User: The target is pyridoxamine 5'-phosphate oxidase N-terminal domain-containing protein.

Target sequence: MDSQELKSLVSNYLSTQKLMSLATFSDTPWIANLYYVHDSDLNLYFVSKAWREHSKAIDINPNVAVAIADSHQPIYLPQKGIQLHGTAQKIKSIKKLEWMFNMWNKLITEGQGEKMEDPKKFIDAAVSNVYKISPKRIKFFNTQLWPKEQFQILDLAD

Starting minibinder: GYTLEQQEKLAKRMAKVAKEVLQEPKEAGDETDDEARDYAVVFAIFVQSRLGLSDEFFQFFMRYLQ

Co-folded model of the target and the binder:
């Protein structure tokens, strides 16, 4: 299968799900269920507090694995799911966020959004840890599309 | 809350803001295009969380940012 076509299929599946199971490892394995969003390059993003086990583990060891599947899918119907490994990192400096925040405040002044009065307070809130997971290899299970092979592998370069 | 149409309109306006910031002239030592895109993603996630917007908002934003 063409890799761009497979990438589109994976992207569509990610859009149907909301939670991922994120596996991390520093001195011991740990797993957490986290809400995510994804981009067109299939990077996953999540927000978490720095003191969570998975956040601390990523700071020490960026290697992660992710599973995504519908826990309600019946065993007698086609099976769909994602298994991947890659790296996770906290998105560091947000130097341009202050400019985007100021432009955002101008934008919502004419709309219904709540205006944020203290840029420093909002910048502090925006330092909530946003993590980016960059996949290296994705196994996409879809027995409806591939009844015999059951899955396809998408290798993402560098 | 916001309807799907309102979220798309908002995402489009926000992507315009992000593009203007990201398209400023780069200097030696400036962040890569990937790092700059990360800032736009953080901006969108922050707004999504603050306003209680759905995943559709984020997907609209990423499409219009392109």
């Amino acid at each position: 299968m063409d890799s761009q076509e497979l990438k589109s299929l994976v992207s569509n599946y990610l859009s149907t799900q909301k939670l991922m199971s994120l596996a991390t490892f520093s001195d011991t394995p740990w797993i957490a269920n986290l809400y995510y969003v994804h981009d067109s390059d299939l990077n996953l993003y999540f927000v978490s507090k720095a003191w969570r086990e998975h956040s601390k583990a990523i700071d020490i060891n960026p290697n992660v694995a992710v599973a995504i599947a519908d826990s309600h899918q019946p065993i007698y119907l086609p099976q769909k799911g994602i298994q991947l490994h890659g790296t996770a990192q906290k998105i560091k400096s947000i130097k341009k966020l202050e400019w985007m925040f100021n432009m955002w405040n101008k934008l919502i002044t004419e709309g219904q959004g709540e205006k944020m009065e203290d840029p420093k307070k909002f910048i502090d809130a925006a330092v909530s840890n946003v993590y980016k997971i960059s996949p290296k290899r994705i196994k996409f299970f879809n027995t409806q599309l591939w009844p015999k092979e059951q899955f396809q592998i998408l290798d993402l370069a560098d | 809350g916001y309807t799907l149409e309102q979220q798309e309109k908002l995402a489009k306006r926000m992507a315009k803001v992000a593009k203007e910031v990201l398209q400023e002239p780069k200097e030696a030592g400036d962040e890569t295009d990937d790092e700059a895109r990360d800032y736009a993603v953080v901006f969108a996630i922050f707004v999504q969380s603050r306003l209680g917007l759905s995943d559709e908002f984020f997907q609209f934003f990423m499409r219009y940012l392109q």

Model: Every structure and binding outcome here is computed rather than measured.

User: The first round is F43G + F46L. Binder Phe43 touches target Leu97, Met100 and Trp104, while Phe46 touches target Phe122 and Ala126. What is the expected effect?

Model: Binding is expected to diminish, with no reliable pose. Shrinking both side chains probably leaves hydrophobic surface uncovered. The start remains our reference for comparison.

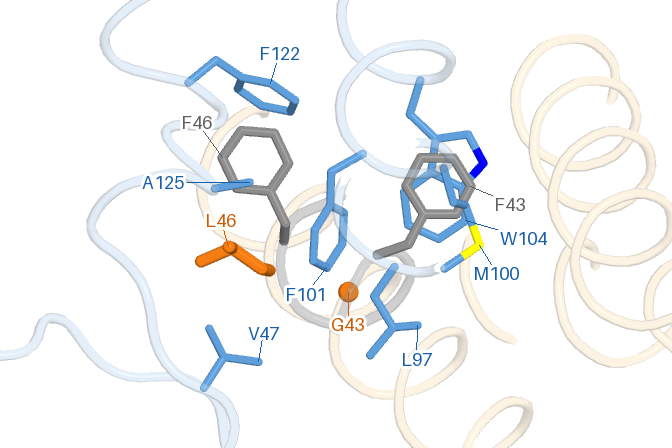
F43G + F46L near target Met100, Trp104 and Phe122, with old side chains gray, new ones orange and target residues blue. In every panel, a dashed line is a polar contact in that particular model; the text counts only contacts that most of the models share.

User: Could D38Y + F46W wreck binding? Besides replacing Phe46, it removes Asp38, which touches target Ile91 and salt-bridges to Lys132.

Model: Binding is predicted to worsen, and placement is uncertain. The lost charge pair or the extra bulk could be responsible.

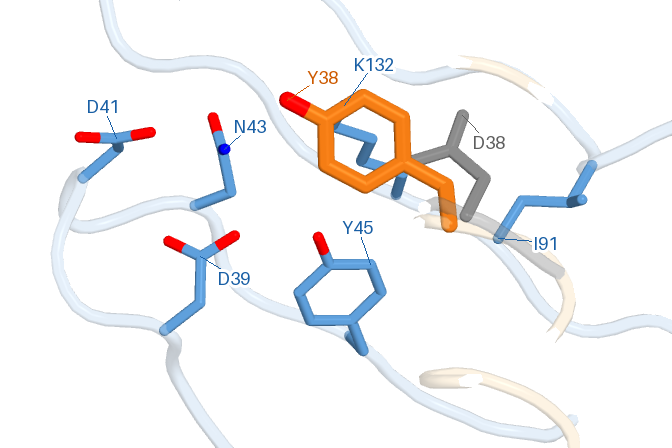
D38Y, overlaid on the earlier pose, near target Ile91 and Lys132.

User: What happens with M14V + R50I? Met14 touches target Trp104, and Arg50 touches target Met116 and Phe122.

Model: Predicted binding stays put, as does the reference. The binder shifts, bringing Val14 to target Leu107 and Ile50 to target Trp104, perhaps trading comparable contacts.

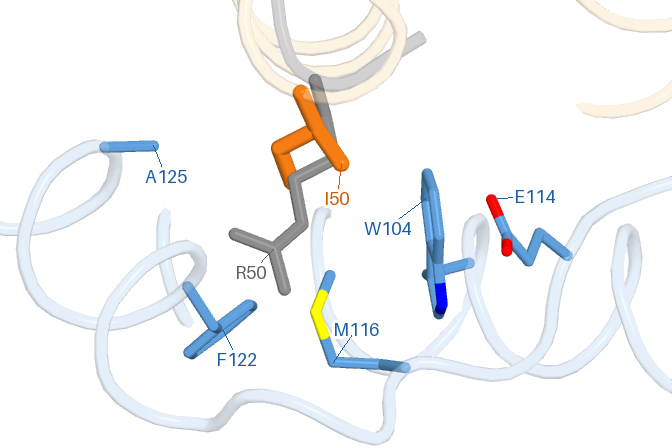
R50I near target Trp104, Met116 and Phe122.

User: Is D38G + Y39Q worth synthesizing? Asp38 pairs with target Lys132, and Tyr39 rests against target Ser93 and Lys96.

Model: No, it is predicted to bind worse, without a dependable pose. Glycine removes the charge and may loosen the helix, though neither change is tested alone.

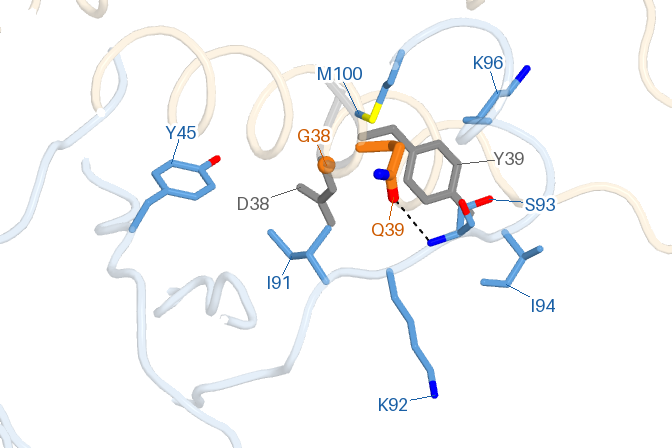
D38G + Y39Q near target Ile91, Ser93 and Lys96.

User: Y39E alone replaces that same tyrosine. Help, hindrance or neither?

Model: A predicted help, and the new reference. Glu39 lies along target residues Ser93 to Lys96 and hydrogen-bonds to the backbone of Lys95, Lys96 and Leu97. Its carboxylate plausibly suits the backbone NH groups there.

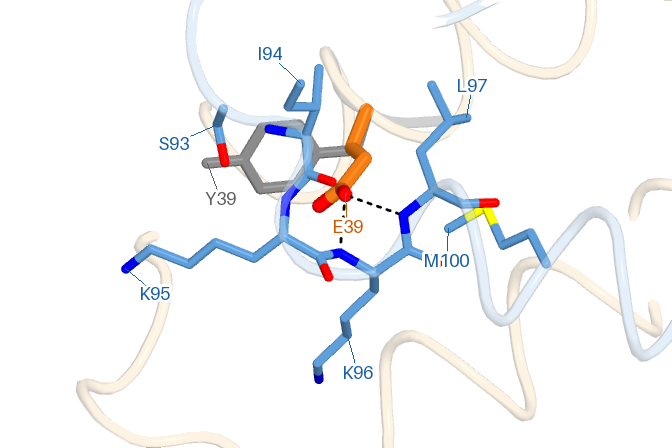
Y39E beside target Ser93, Lys95, Lys96 and Leu97.

User: Should I worry about D55H + F58L? Asp55 salt-bridges to target Lys18, and Phe58 touches target Val37.

Model: No, predicted binding improves greatly, making this the reference. His55 meets target Lys18, Tyr35 and Tyr36 and hydrogen-bonds to the Tyr36 backbone, while Leu58 only grazes target Val37. The histidine's broader fit may outweigh the lost salt bridge, but either change could contribute.

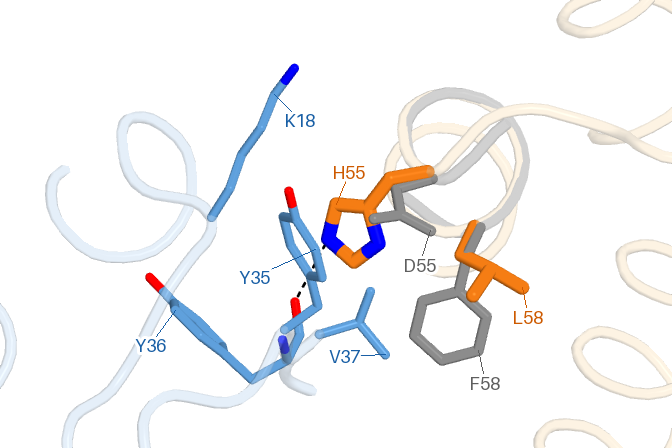
D55H + F58L near target Lys18, Tyr36 and Val37, with the old binder overlaid on the new pose.

User: What happens with F43M + Q59H? Phe43 now touches target Met100, Phe101 and Trp104, while Gln59 skims target Ser15, Gln17, Lys18 and Val37.

Model: Predicted binding drops sharply. Met43 reaches target Met100 and Met103 but neither aromatic ring, and His59 stays peripheral. Lost aromatic packing is a plausible cause.

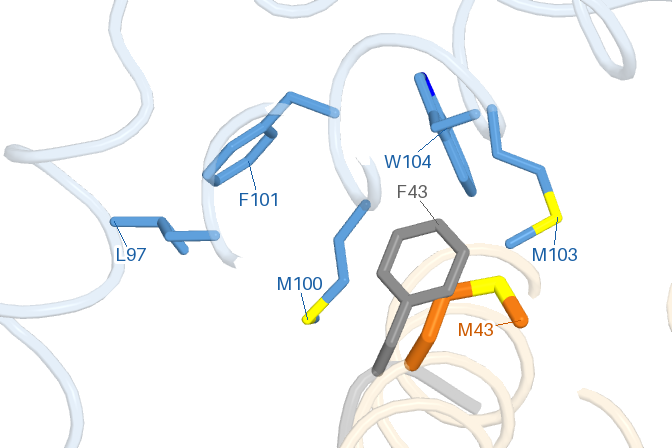
F43M among target Met100, Phe101, Met103 and Trp104.

User: Is E31A + H55Q worth making? Glu31 touches target Lys96, and His55 holds the target's Tyr36 backbone.

Model: Probably not, as modelled binding looks unchanged. Ala31 touches target Lys95, and Gln55 keeps the backbone hydrogen bond, which may be why it can stand in for histidine.

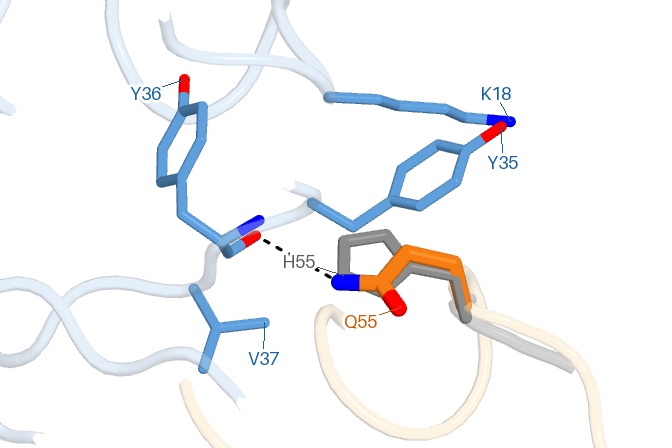
H55Q beside target Tyr35 and Tyr36.

User: What is your verdict on E39Y? In the reference, Glu39 hydrogen-bonds to target Ser93 and the backbone from Ile94 to Lys96.

Model: Neither help nor hindrance is predicted, so Glu39 stays. Tyr39 keeps only the contact and bond with target Ser93. Glutamate's earlier advantage does not show in this background, and the contacts don't explain why.

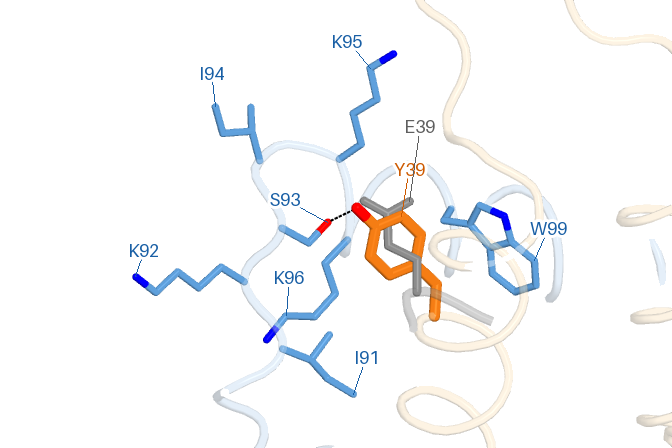
E39Y beside target Ser93, Ile94 and Lys95.

User: Might Q59T + M62R ruin binding? Gln59 brushes the target around Gln17, and Met62 sits against target Val37, Asp39 and Tyr45.

Model: Yes, binding is predicted to be far worse, with no trustworthy pose. Arginine may fit poorly in that partly hydrophobic site, although the threonine could also matter.

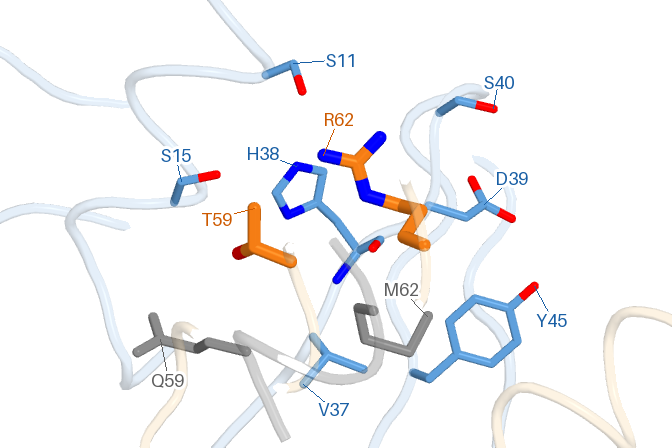
Q59T + M62R near target Val37, Asp39 and Tyr45.

User: What does E24V do? Glu24 only just reaches target Trp99.

Model: Binding is expected to hold steady, and the reference stands. Valine finds no consistent partner, suggesting this position contributes little.

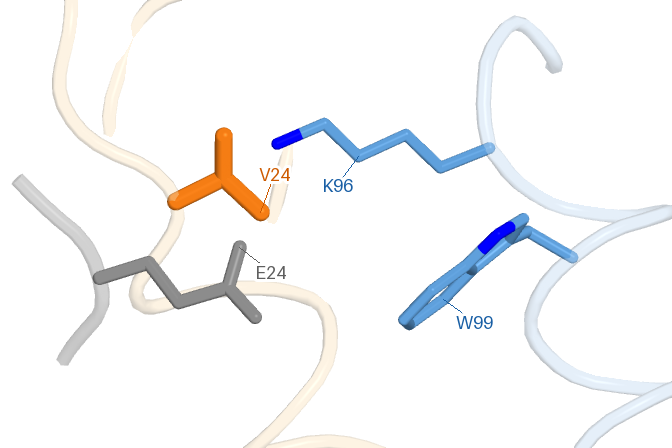
E24V near target Lys96 and Trp99.

User: Does I45F + G52F merit synthesis? Ile45 touches target Val47 and Val130, while Gly52 has no regular target contact.

Model: No, predicted binding is much worse, and the pose is unresolved. Phe45 may crowd the target's valines, or the binder's loop may need glycine's flexibility.

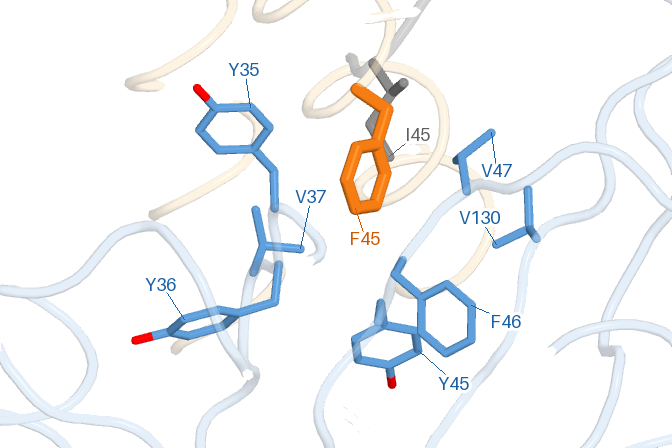
I45F near target Val47 and Val130.

User: Does E31L + V42L help or hinder? Glu31 touches target Lys96, and Val42 touches target Ile91 and Val130.

Model: It is predicted to help and becomes the reference. Leu31 meets target Ile94 and Trp99, while Leu42 adds target Lys92 and Ser93. The pose shifts, moving binder Leu10 and Met14 from target Trp104 to Leu107. Fuller hydrophobic packing may explain the pair's gain.

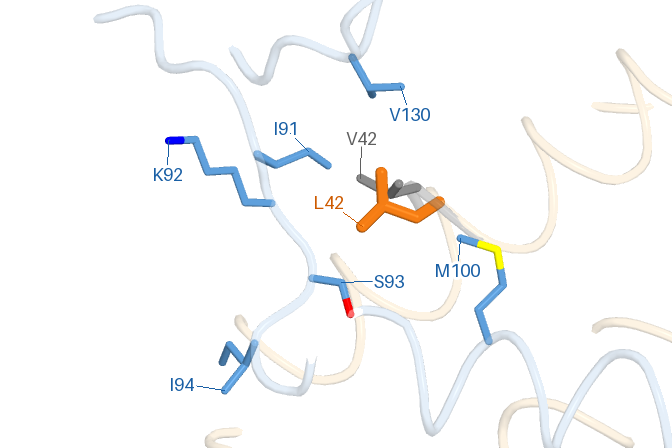
V42L among target Ile91, Lys92, Ser93 and Val130.

User: Is F46Y cause for concern? Phe46 now lies against target Met100, Trp104 and Phe122.

Model: No, it seems to leave predicted binding alone. Tyr46 retains target Met100 and Phe122, so the ring probably does a similar job. The reference keeps phenylalanine.

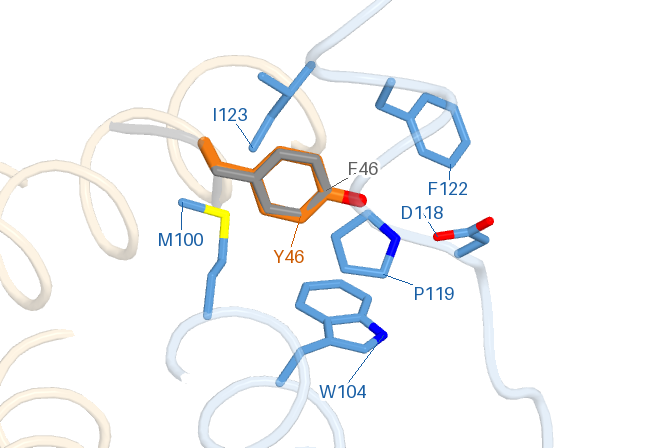
F46Y near target Met100, Trp104 and Phe122.

User: What happens with R37Y? Arg37 salt-bridges to target Asp39 and Asp41.

Model: Computed binding falls steeply. Tyrosine still touches target Asp39 but forms neither bridge, suggesting this acidic patch needs a positive partner.

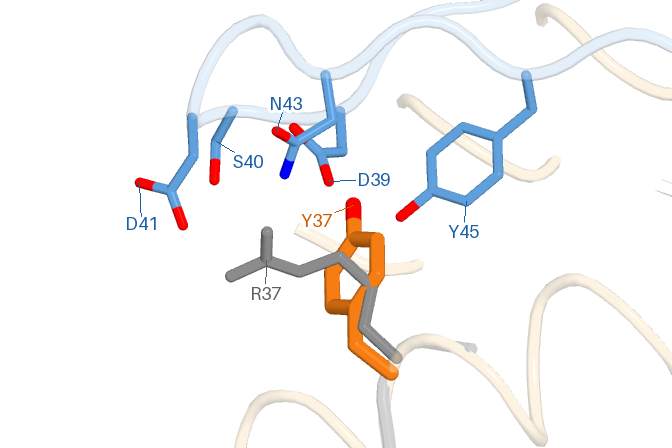
R37Y facing target Asp39 and Asp41.

User: Is E39D worth making? Glu39 now touches target Trp99 and hydrogen-bonds to Ser93 and the Ile94 backbone.

Model: No, weaker binding is predicted. The aspartate keeps target Ser93 and Trp99 but loses the backbone bond, probably because it is shorter.

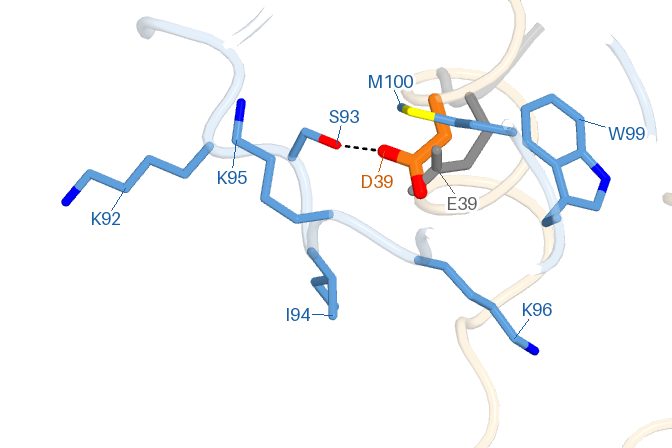
E39D near target Ser93, Ile94 and Trp99.

User: And your verdict on D30E + E39D? It replaces the same glutamate plus Asp30, which touches target Trp99.

Model: A predicted hindrance. Glu30 only skims target Lys96 and Trp99. Binder Asp39 bonds to the target's Lys95 backbone but loses Ser93, so aspartate again seems unable to hold both serine and backbone.

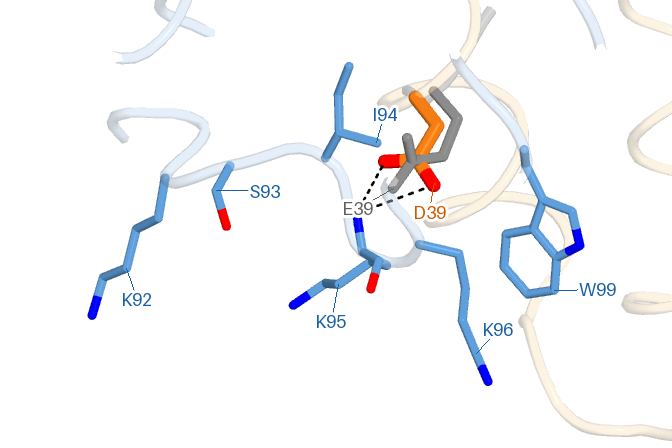
E39D near target Ser93, Ile94 and Lys95.

User: Should V41N worry me? Val41 rests on target Tyr45.

Model: Yes, predicted binding is far worse, even though Asn41 keeps that contact and adds a hydrogen bond. Burying a polar amide may cost more than the bond returns.

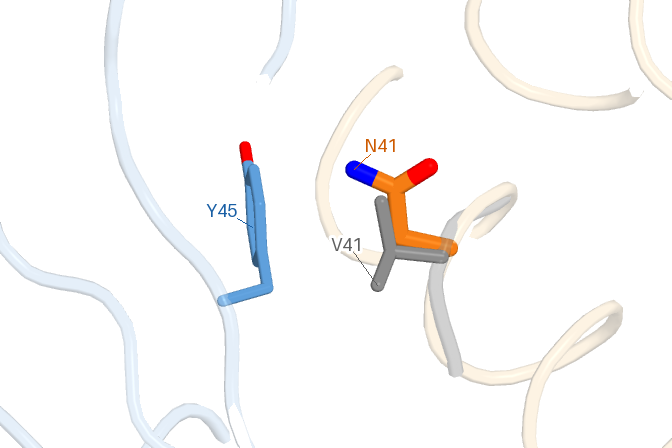
V41N against target Tyr45.

User: Which design comes out best overall?

Model: The one carrying E31L + Y39E + V42L + D55H + F58L. It is predicted to bind far better than the start, with a confidently modelled interface.

Its sequence: GYTLEQQEKLAKRMAKVAKEVLQEPKEAGDLTDDEARDEAVLFAIFVQSRLGLSHEFLQFFMRYLQ

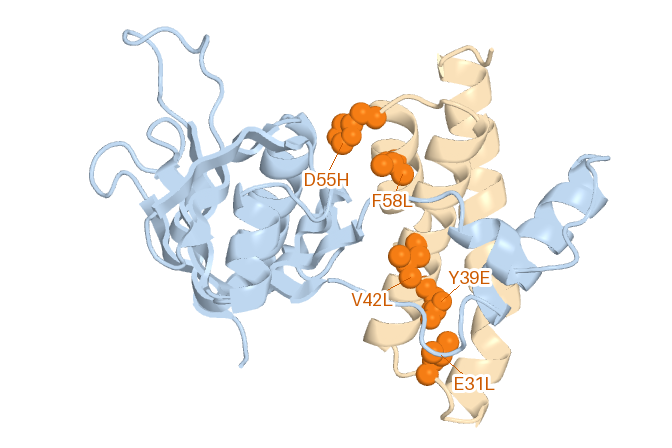
The final complex, with the target pale blue, the binder pale orange and side chains that differ from the start as orange spheres.

User: What does this target want from a binder?

Model: The predictions favor a hydrophobic face on the binder's second helix. Aromatic rings at 43 and 46 cover target Met100 and Trp104, with Phe122 also meeting position 46. Aliphatic Val41, Leu42 and Ile45 cover target Tyr45, Ile91, Val47 and Val130. Binder Leu31 and Met62 extend the packing to target Trp99 and Val37, respectively. Much of this evidence comes from paired changes.

Around that face, they favor a positive Arg37 for target Asp39 and Asp41, an acidic Asp38 for target Lys132, and histidine or glutamine at 55 for the target's Tyr36 backbone. Glutamate at 39 suits the target's Ser93 loop, though tyrosine matches it in one background.

They argue most directly against tyrosine at 37, asparagine at 41 and aspartate at 39. Paired changes also caution against losing the ring at 43 or the acid at 38, adding bulk at 45 and 52, and placing arginine at 62.